# Nanobody variants against a bacterial SAM-dependent methyltransferase

Target, a bacterial SAM-dependent methyltransferase: MSGAPEEGTETLDELRAYDLKILQQRDGYRFSLDPLLLCAFSCLTEGGRGIDLGTGSGIIPLVLARRCPGSTFVGVEFQERMAHLAERNVHLNGLAERIAILREDVLGLRRRFPVSSFDLVLSNPPYRRRGTGKISPRAGRDDARHESTATLADFLESAKYLVKTTGRICFIYHPARLPELMAHAASLKLACLRLRLVHGTRTAPARMAMVEFAKGRRGDLEVLPPLVVRNDDYTYSAEVAELLGEYGPEGGYSTSEQ

Starting nanobody: QVQLQESGGGLVQAGGSLRLSCAASGQTSRILFVGWFRQAPGKEREFVALIIIRPGSTYYADSVQGRFTISRDNAETTVYLQMNSLKPEDTAVYYCAALLRGASVNDEDYDYWGQGTQVTVSS

Backbone model:
């Protein structure tokens, strides 16, 4: 399994804060800041088991493996090319003993795992316009070509099946779909425990929402202070700068964070 | 191709123990999951336990949690099912199955199955 980028179609980038090297498609899906924000929002205790629904390049399991020593992860990816890229990234970073990549549709995960198998279920689901099946650029252009029909509701239903009663489900998604997401969660009897909105600047409308759900218990929603990505002068806010750490120019960079 | 061979079944008294083995041969480096399933007469096949070969994570059906342990050898070619505190309702044919990397999306079953080994628990 090659750890070198394919010339002309791939790049090798570094996340120095996490001691990670990441192969990415040059012209296809490239991860944004959103996976890193979701990892920071999420909690997994040492020894826990996590699963990432729609893992893409594998960035979420990779970051969490660095943040959560002793934990293990499964990354689920429908597209063969992306699942293979994720496997290469796991190998490249020496994390094959902690991360497995499963090529599977989220609709099929009930066939693979018993109910209540994971302490933490994460997802940055593909954006789908209502009734079209199209995917956002953030989720990658290839998803539509491989005919997955999984909806936001399907992602949440799968997450409920997979999560332990003591576990947590953490999603990052578009605020415009928040009413729909909350309605699905209510119909599935999931408690929404935390909400944090992400704003590009302090005066901009929220561009993403991070939500935490649990099954089997009730609790009042805590709406967390907003996450602001950039100051008015477009430098990173203190919180985001600390999350991203210092960037060196060696071997690549991750300048696509918005 | 992968071939799977179960062994270790037999007759045991309630409260007893057995250890089943699932030996894999062929293209074993492609194995992602190994699962144990069981089928009692007149019933549908049911899930028992699963191991992801790497990272070694294990998962169990509620009916066997705390009594059964799935594990693998260091060479990752043999998977075991240690069955303790056996009950008459554990009587079944036990099958091991393997899911390979790159398996077809939407397959309803595992890629390869063993022939099965009988476990009979007498009261």
């Amino acid at each position: 399994m090659s750890g070198a980028p394919e010339e002309g179609t791939e790049t090798l980038d570094e996340l120095r804060a996490y001691d990670l090297k990441i192969l990415q498609q040059r012209d296809g899906y490239r991860f944004s800041l959103d996976p890193l924000l979701l990892c920071a929002f999420s909690c997994l205790t040492e020894g826990g088991r996590g699963i990432d629904l729609g893992t893409g390049s594998g960035i979420i399991p990779l970051v969490l493996a660095r943040r959560c020593p002793g934990s293990t992860f499964v990354g689920v990816e429908f597209q063969e090319r992306m699942a293979h890229l994720a496997e290469r990234n796991v190998h490249l970073n020496g994390l094959a003993e902690r991360i497995a990549i499963l090529r599977e549709d989220v609709l099929g995960l009930r066939r693979r795992f018993p109910v209540s198998s994971f302490d933490l279920v994460l997802s940055n689901p593909p954006y789908r316009r209502r009734g079209t099946g199209k995917i956002s650029p953030r989720a990658g252009r290839d998803d539509a070509r491989h005919e997955s029909t999984a909806t936001l509701a399907d992602f949440l239903e799968s997450a409920k099946y997979l999560v332990k009663t003591t576990g947590r489900i953490c999603f990052i998604y578009h605020p415009a779909r928040l009413p729909e997401l909350m309605a699905h969660a209510a119909s599935l009897k999931l408690a929404c425990l935390r909400l944090r909105l992400v704003h590009g600047t302090r005066t901009a409308p929220a561009r993403m929402a991070m939500v935490e759900f649990a099954k089997g218990r009730r609790g009042d929603l805590e709406v967390l202070p907003p996450l602001v990505v950039r100051n008015d002068d477009y430098t990173y806010s203190a919180e985001v700068a600390e999350l991203l750490g210092e960037y060196g120019p060696e071997g690549g960079y991750s300048t696509s964070e918005q | 191709q992968v071939q799977l061979q179960e062994s270790g079944g037999g007759l045991v008294q309630a409260g007893g123990s057995l250890r089943l083995s699932c030996a894999a041969s062929g293209q074993t480096s492609r194995i992602l999951f190994v699962g144990w399933f069981r089928q009692a007469p007149g019933k549908e096949r049911e899930f028992v336990a699963l191991i992801i070969i790497r990272p070694g994570s294990t998962y169990y059906a509620d009916s066997v949690q705390g009594r059964f342990t799935i594990s693998r050898d260091n060479a990752e070619t043999t998977v075991y099912l240690q069955m303790n505190s056996l009950k008459p309702e554990d009587t079944a044919v036990y099958y091991c199955a393997a899911l390979l990397r790159g398996a077809s999306v939407n397959d309803e079953d595992y890629d390869y199955w063993g022939q099965g080994t009988q476990v009979t628990v007498s009261s």

The site centers on target strand residues R49, T72 to V74 and I99 to R103, together with R111 to F118. It combines hydrophobic side chains, notably L102, F113 and P114, with several arginines and glutamates. The starting nanobody, our first reference, meets it with all three CDRs and framework residue F47.

All structures and binding effects described here come from computation, and none has been measured. Residues are numbered sequentially along each chain, without an antibody numbering scheme.

## 1. S57->N/D109->E

The double swap S57->N/D109->E is predicted to bind far better and becomes the reference. In CDR2, N57 keeps the hydrogen bond that serine makes to target T72 and also rests against target R49. In CDR3, D109 only grazes target R112, whereas E109 forms a backbone hydrogen bond with it. These gains may outweigh a new like-charge approach between binder E76 and target E97, but neither swap can be credited alone.

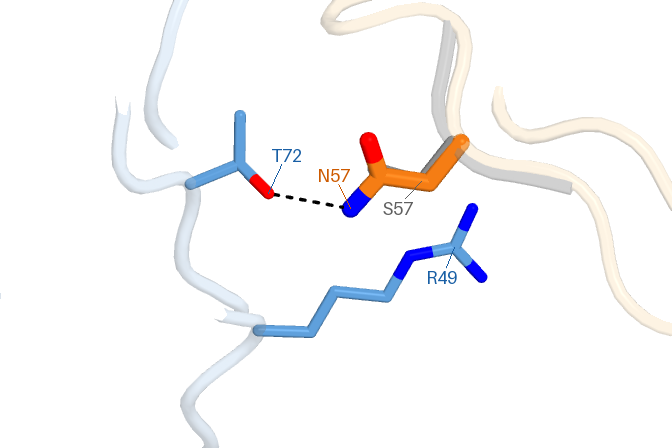
S57->N beside target R49 and T72, with the old side chain in gray, the new one in orange and target residues in blue. Each close-up shows one of several predicted models, with close polar atoms joined by dashes; the text follows the consensus of the predictions, so the two can differ.

## 2. N106->T

With N106->T in CDR3, predicted affinity is essentially unchanged, and the reference stays. Both residues make a backbone hydrogen bond to target R111, a contact that appears to tolerate either small polar side chain.

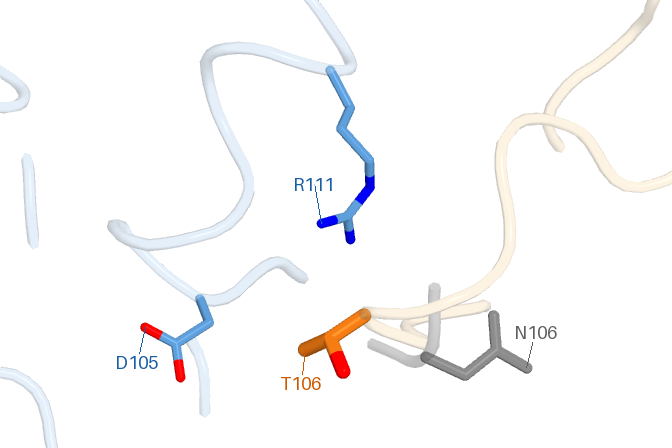
N106->T near target D105 and R111.

## 3. S104->G

The CDR3 swap S104->G is expected to hurt and is not kept. Serine has no stable contact with the target, and glycine only brushes target R103. The contacts do not explain the loss, though serine may help shape the loop.

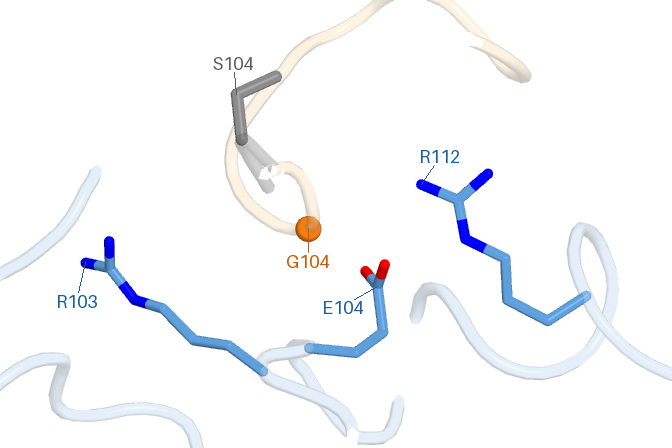
S104->G with target R103, E104 and R112.

## 4. I52->V/G102->E

Predicted affinity falls sharply for I52->V/G102->E, and the pair is dropped. In the reference, CDR2 residue I52 lightly touches target V74, A100 and F113, while CDR3 residue G102 skims target R103. The mutant cannot be placed reliably, so its contacts are unknown. Valine might underfill a hydrophobic space, or glutamate might crowd the loop near acidic target E104; the two effects cannot be separated.

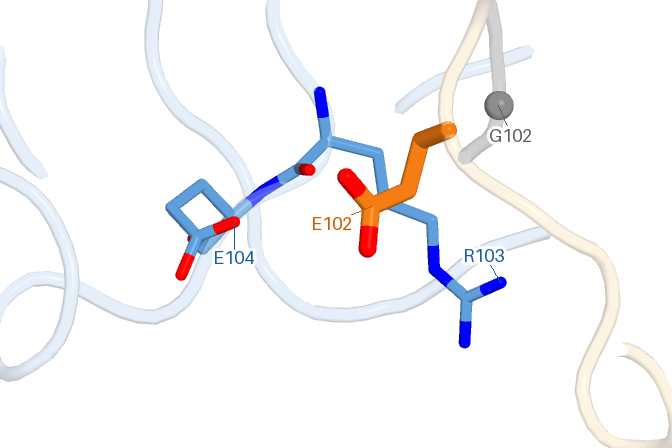
G102->E, overlaid on the reference pose, near target R103 and E104.

## 5. S104->L

S104->L is predicted to bind worse, so serine stays. Leucine lies against target R103 where serine has no lasting contact, and binder E109 gains contact with target R111. The added contacts therefore do not account for the result. Since glycine also loses here, serine's small polar side chain may suit the loop itself.

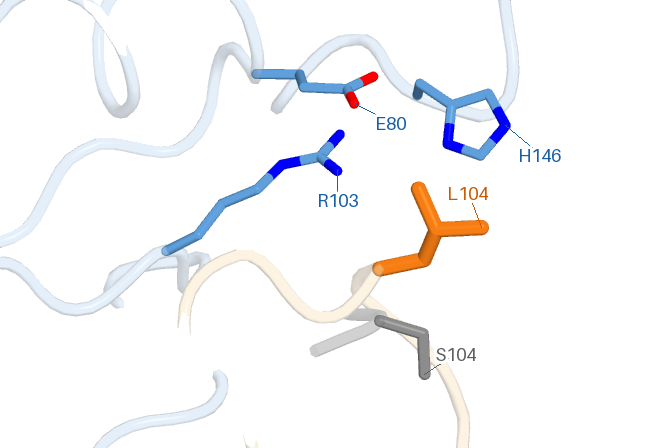
S104->L with target E80, R103 and H146.

## 6. L99->R

The swap L99->R is expected to hurt badly and is discarded. CDR3 residue L99 sits against target R112, and no dependable binding mode emerges once it is replaced. Leucine can lie along an arginine's aliphatic stem without a charge penalty, whereas a second arginine probably brings repulsion and excess length.

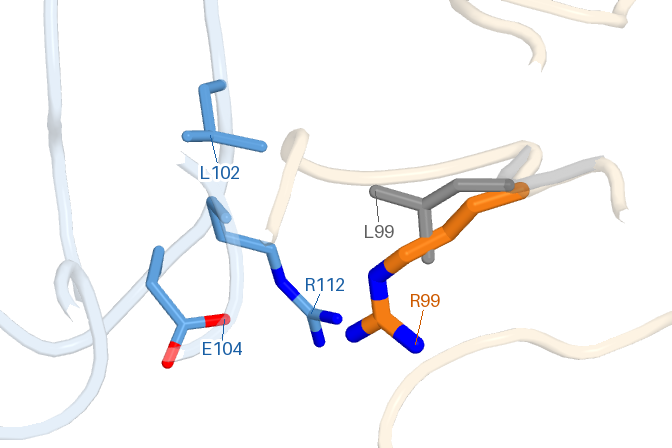
L99->R, superimposed on the reference pose, with target L102, E104 and R112.

## 7. F33->Y

For F33->Y in CDR1, predicted affinity falls steeply, and phenylalanine is retained. Its ring nestles against target L102, R112 and F113, while the mutant's position on the target is uncertain. Tyrosine adds only a hydroxyl, which suggests that this largely hydrophobic patch lacks room or a partner for a polar group.

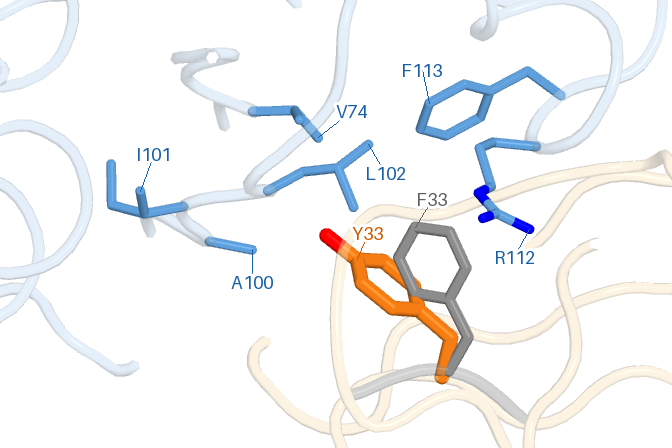
F33->Y, overlaid on the reference pose, among target V74, A100, I101, L102, R112 and F113.

## 8. P55->I

P55->I in CDR2 is predicted to bind better and becomes the reference. Proline contacts target T72 and R98, whereas isoleucine lies along target E97, R98 and I99. The branched hydrocarbon may cover this stretch more fully. The salt bridge from binder R54 to target E97 disappears, but so does the unfavorable proximity of binder E76 to that same glutamate.

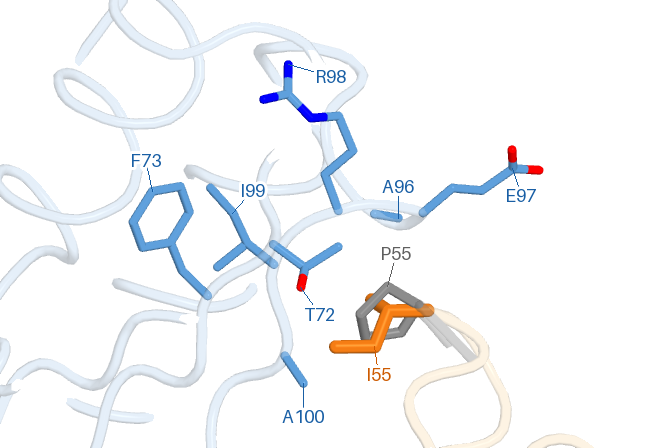
P55->I with target T72, F73 and A96 through A100.

## 9. I55->K

A further swap at this position, I55->K, is predicted to bind far worse, leaving isoleucine in place. No trustworthy pose is found to replace the contacts with target E97, R98 and I99. Lysine could in principle pair with E97, but it would also sit near R98. Across the three residues tried, an uncharged, branched side chain seems the best fit.

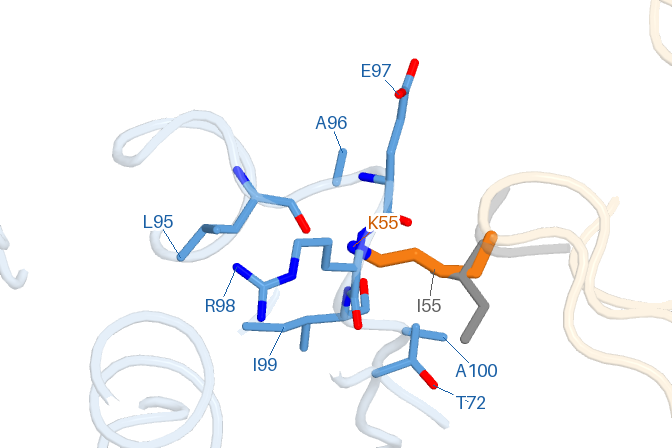
I55->K, superimposed on the reference pose, with target T72 and L95 through A100.

## 10. N106->G

Predicted affinity rises with N106->G, which is carried into the reference. By now N106 makes only marginal contact with target R111, and glycine lightly touches both R111 and target E104. The salt bridge between binder R54 and target E97 also returns. Given that threonine was neutral, glycine may let CDR3 settle in a way that neither larger residue allows, although the local contacts alone explain little.

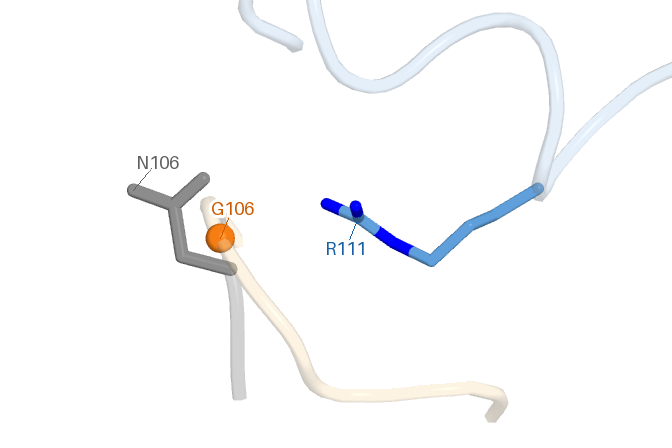
N106->G beside target R111.

## 11. T58->Y/G102->S

Together, T58->Y/G102->S are expected to hurt and are not adopted. CDR2 position 58 keeps its backbone hydrogen bond to target R49, while S102 loses glycine's faint contacts with target E87 and R103. Binder F33 gains contact with target R112, and binder R101 forms a salt bridge with target E87, but the R54 bridge is lost. Both losing pairs replace binder G102, which hints at a preference for glycine without isolating it.

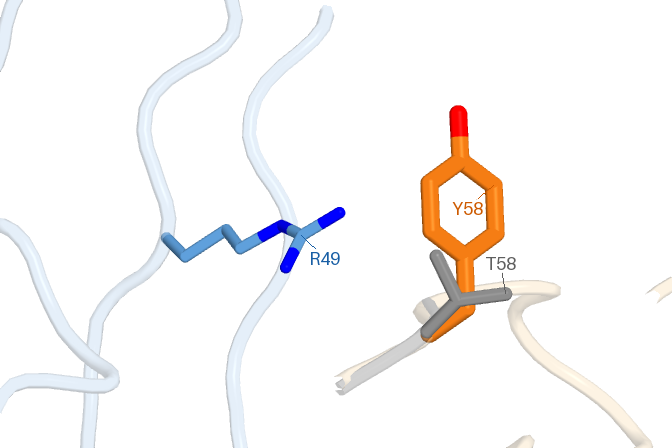
T58->Y beside target R49.

## 12. F33->H

F33->H is predicted to bind far worse and is set aside. In the current reference, F33 rests on target L102 and F113; with histidine, the nanobody has no reliable placement. Histidine is smaller than phenylalanine and tyrosine is larger, yet both are more polar, so the patch probably favors a nonpolar ring.

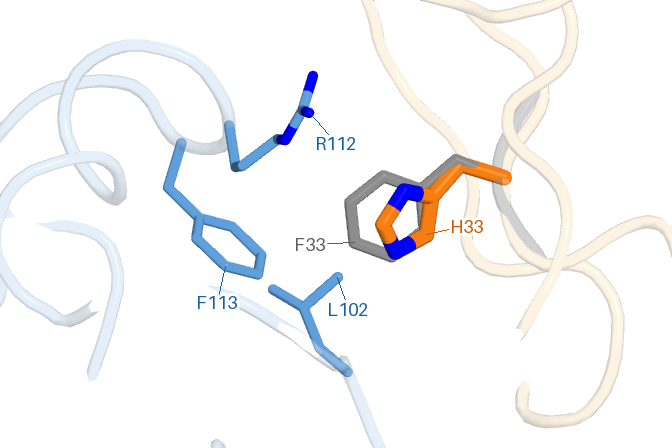
F33->H, overlaid on the reference pose, with target L102, R112 and F113.

## 13. N57->Q

Lengthening the amide with N57->Q is expected to hurt, so asparagine remains. N57 touches target R49 and hydrogen-bonds to target T72. Glutamine touches and hydrogen-bonds to both, and binder Y59 gains contact with R49, but the R54 salt bridge is lost. The longer side chain may shift CDR2 enough to cancel its local gains.

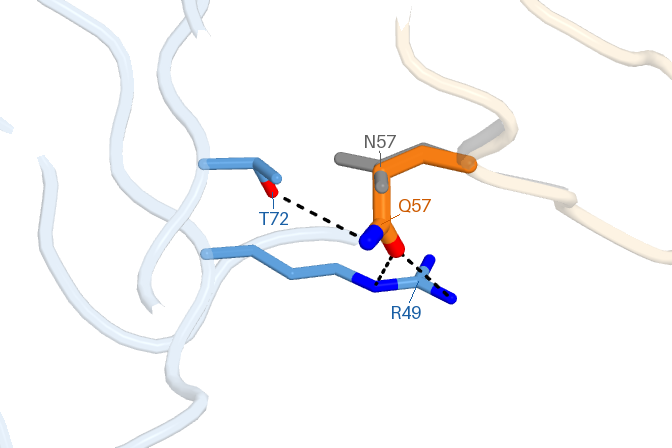
N57->Q with target R49 and T72.

## 14. Y59->N

Predicted affinity falls with Y59->N in CDR2, and the reference is unchanged. Tyrosine spreads over target F113, P114, S117 and F118. Asparagine retains P114 and hydrogen-bonds to target R49 and S117, but gives up both phenylalanines. Binder F33 and I55 pick up target R112 and A100, respectively, while the R54 bridge again breaks. The new contacts apparently do not make up for the lost aromatic surface and ion pair.

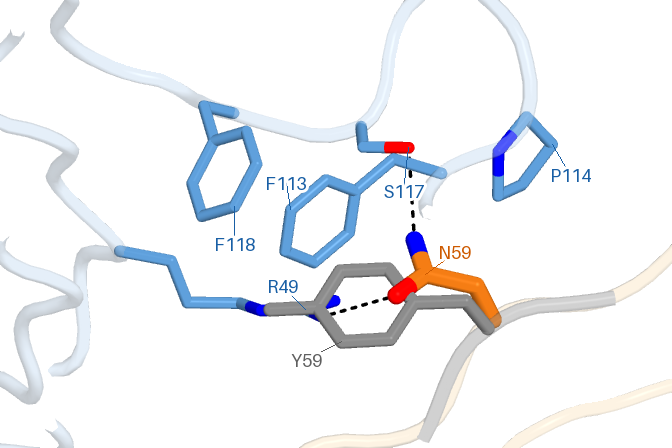
Y59->N with target R49, F113, P114, S117 and F118.

## What the target favors

The best design is mutant 10, which carries P55->I/S57->N/N106->G/D109->E. It is predicted to bind far better than the starting nanobody, with a confidently modelled interface.

Final nanobody: QVQLQESGGGLVQAGGSLRLSCAASGQTSRILFVGWFRQAPGKEREFVALIIIRIGNTYYADSVQGRFTISRDNAETTVYLQMNSLKPEDTAVYYCAALLRGASVGDEEYDYWGQGTQVTVSS

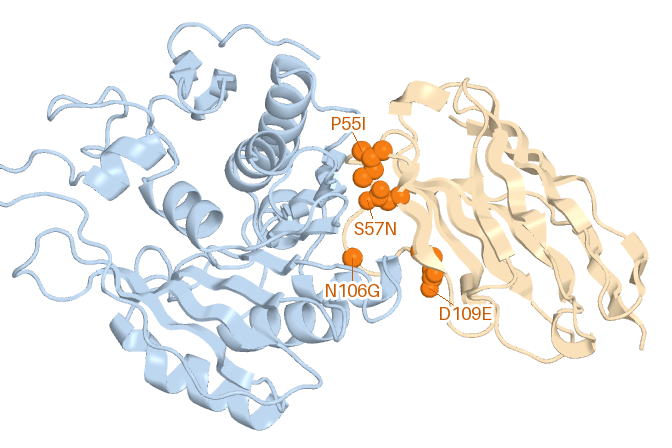
The final complex, with the target in pale blue, the binder in pale orange and side chains that differ from the start as orange spheres.

The predictions favor a hydrophobic center: phenylalanine at binder position 33 against target L102 and F113, an aromatic Y59 over the target's F113 to F118 loop, and an uncharged L99 beside target R112. Binder L32, F47 and V105 add nonpolar contacts, though none was varied.

In CDR2, the preferred residues are a branched hydrophobe at 55 along target E97 to I99 and a short amide at 57 beside target R49 and T72. Binder T58 supplies a backbone hydrogen bond and R54 a salt bridge. In CDR3, the predictions favor serine at 104 and glycine at 106; the separate value of E109 remains unresolved.

They disfavor polar rings at binder position 33, positive charge at 55 or 99, and extra length at 57. Additional hydrogen bonds or packing do not reliably raise predicted affinity, particularly when existing contacts are given up.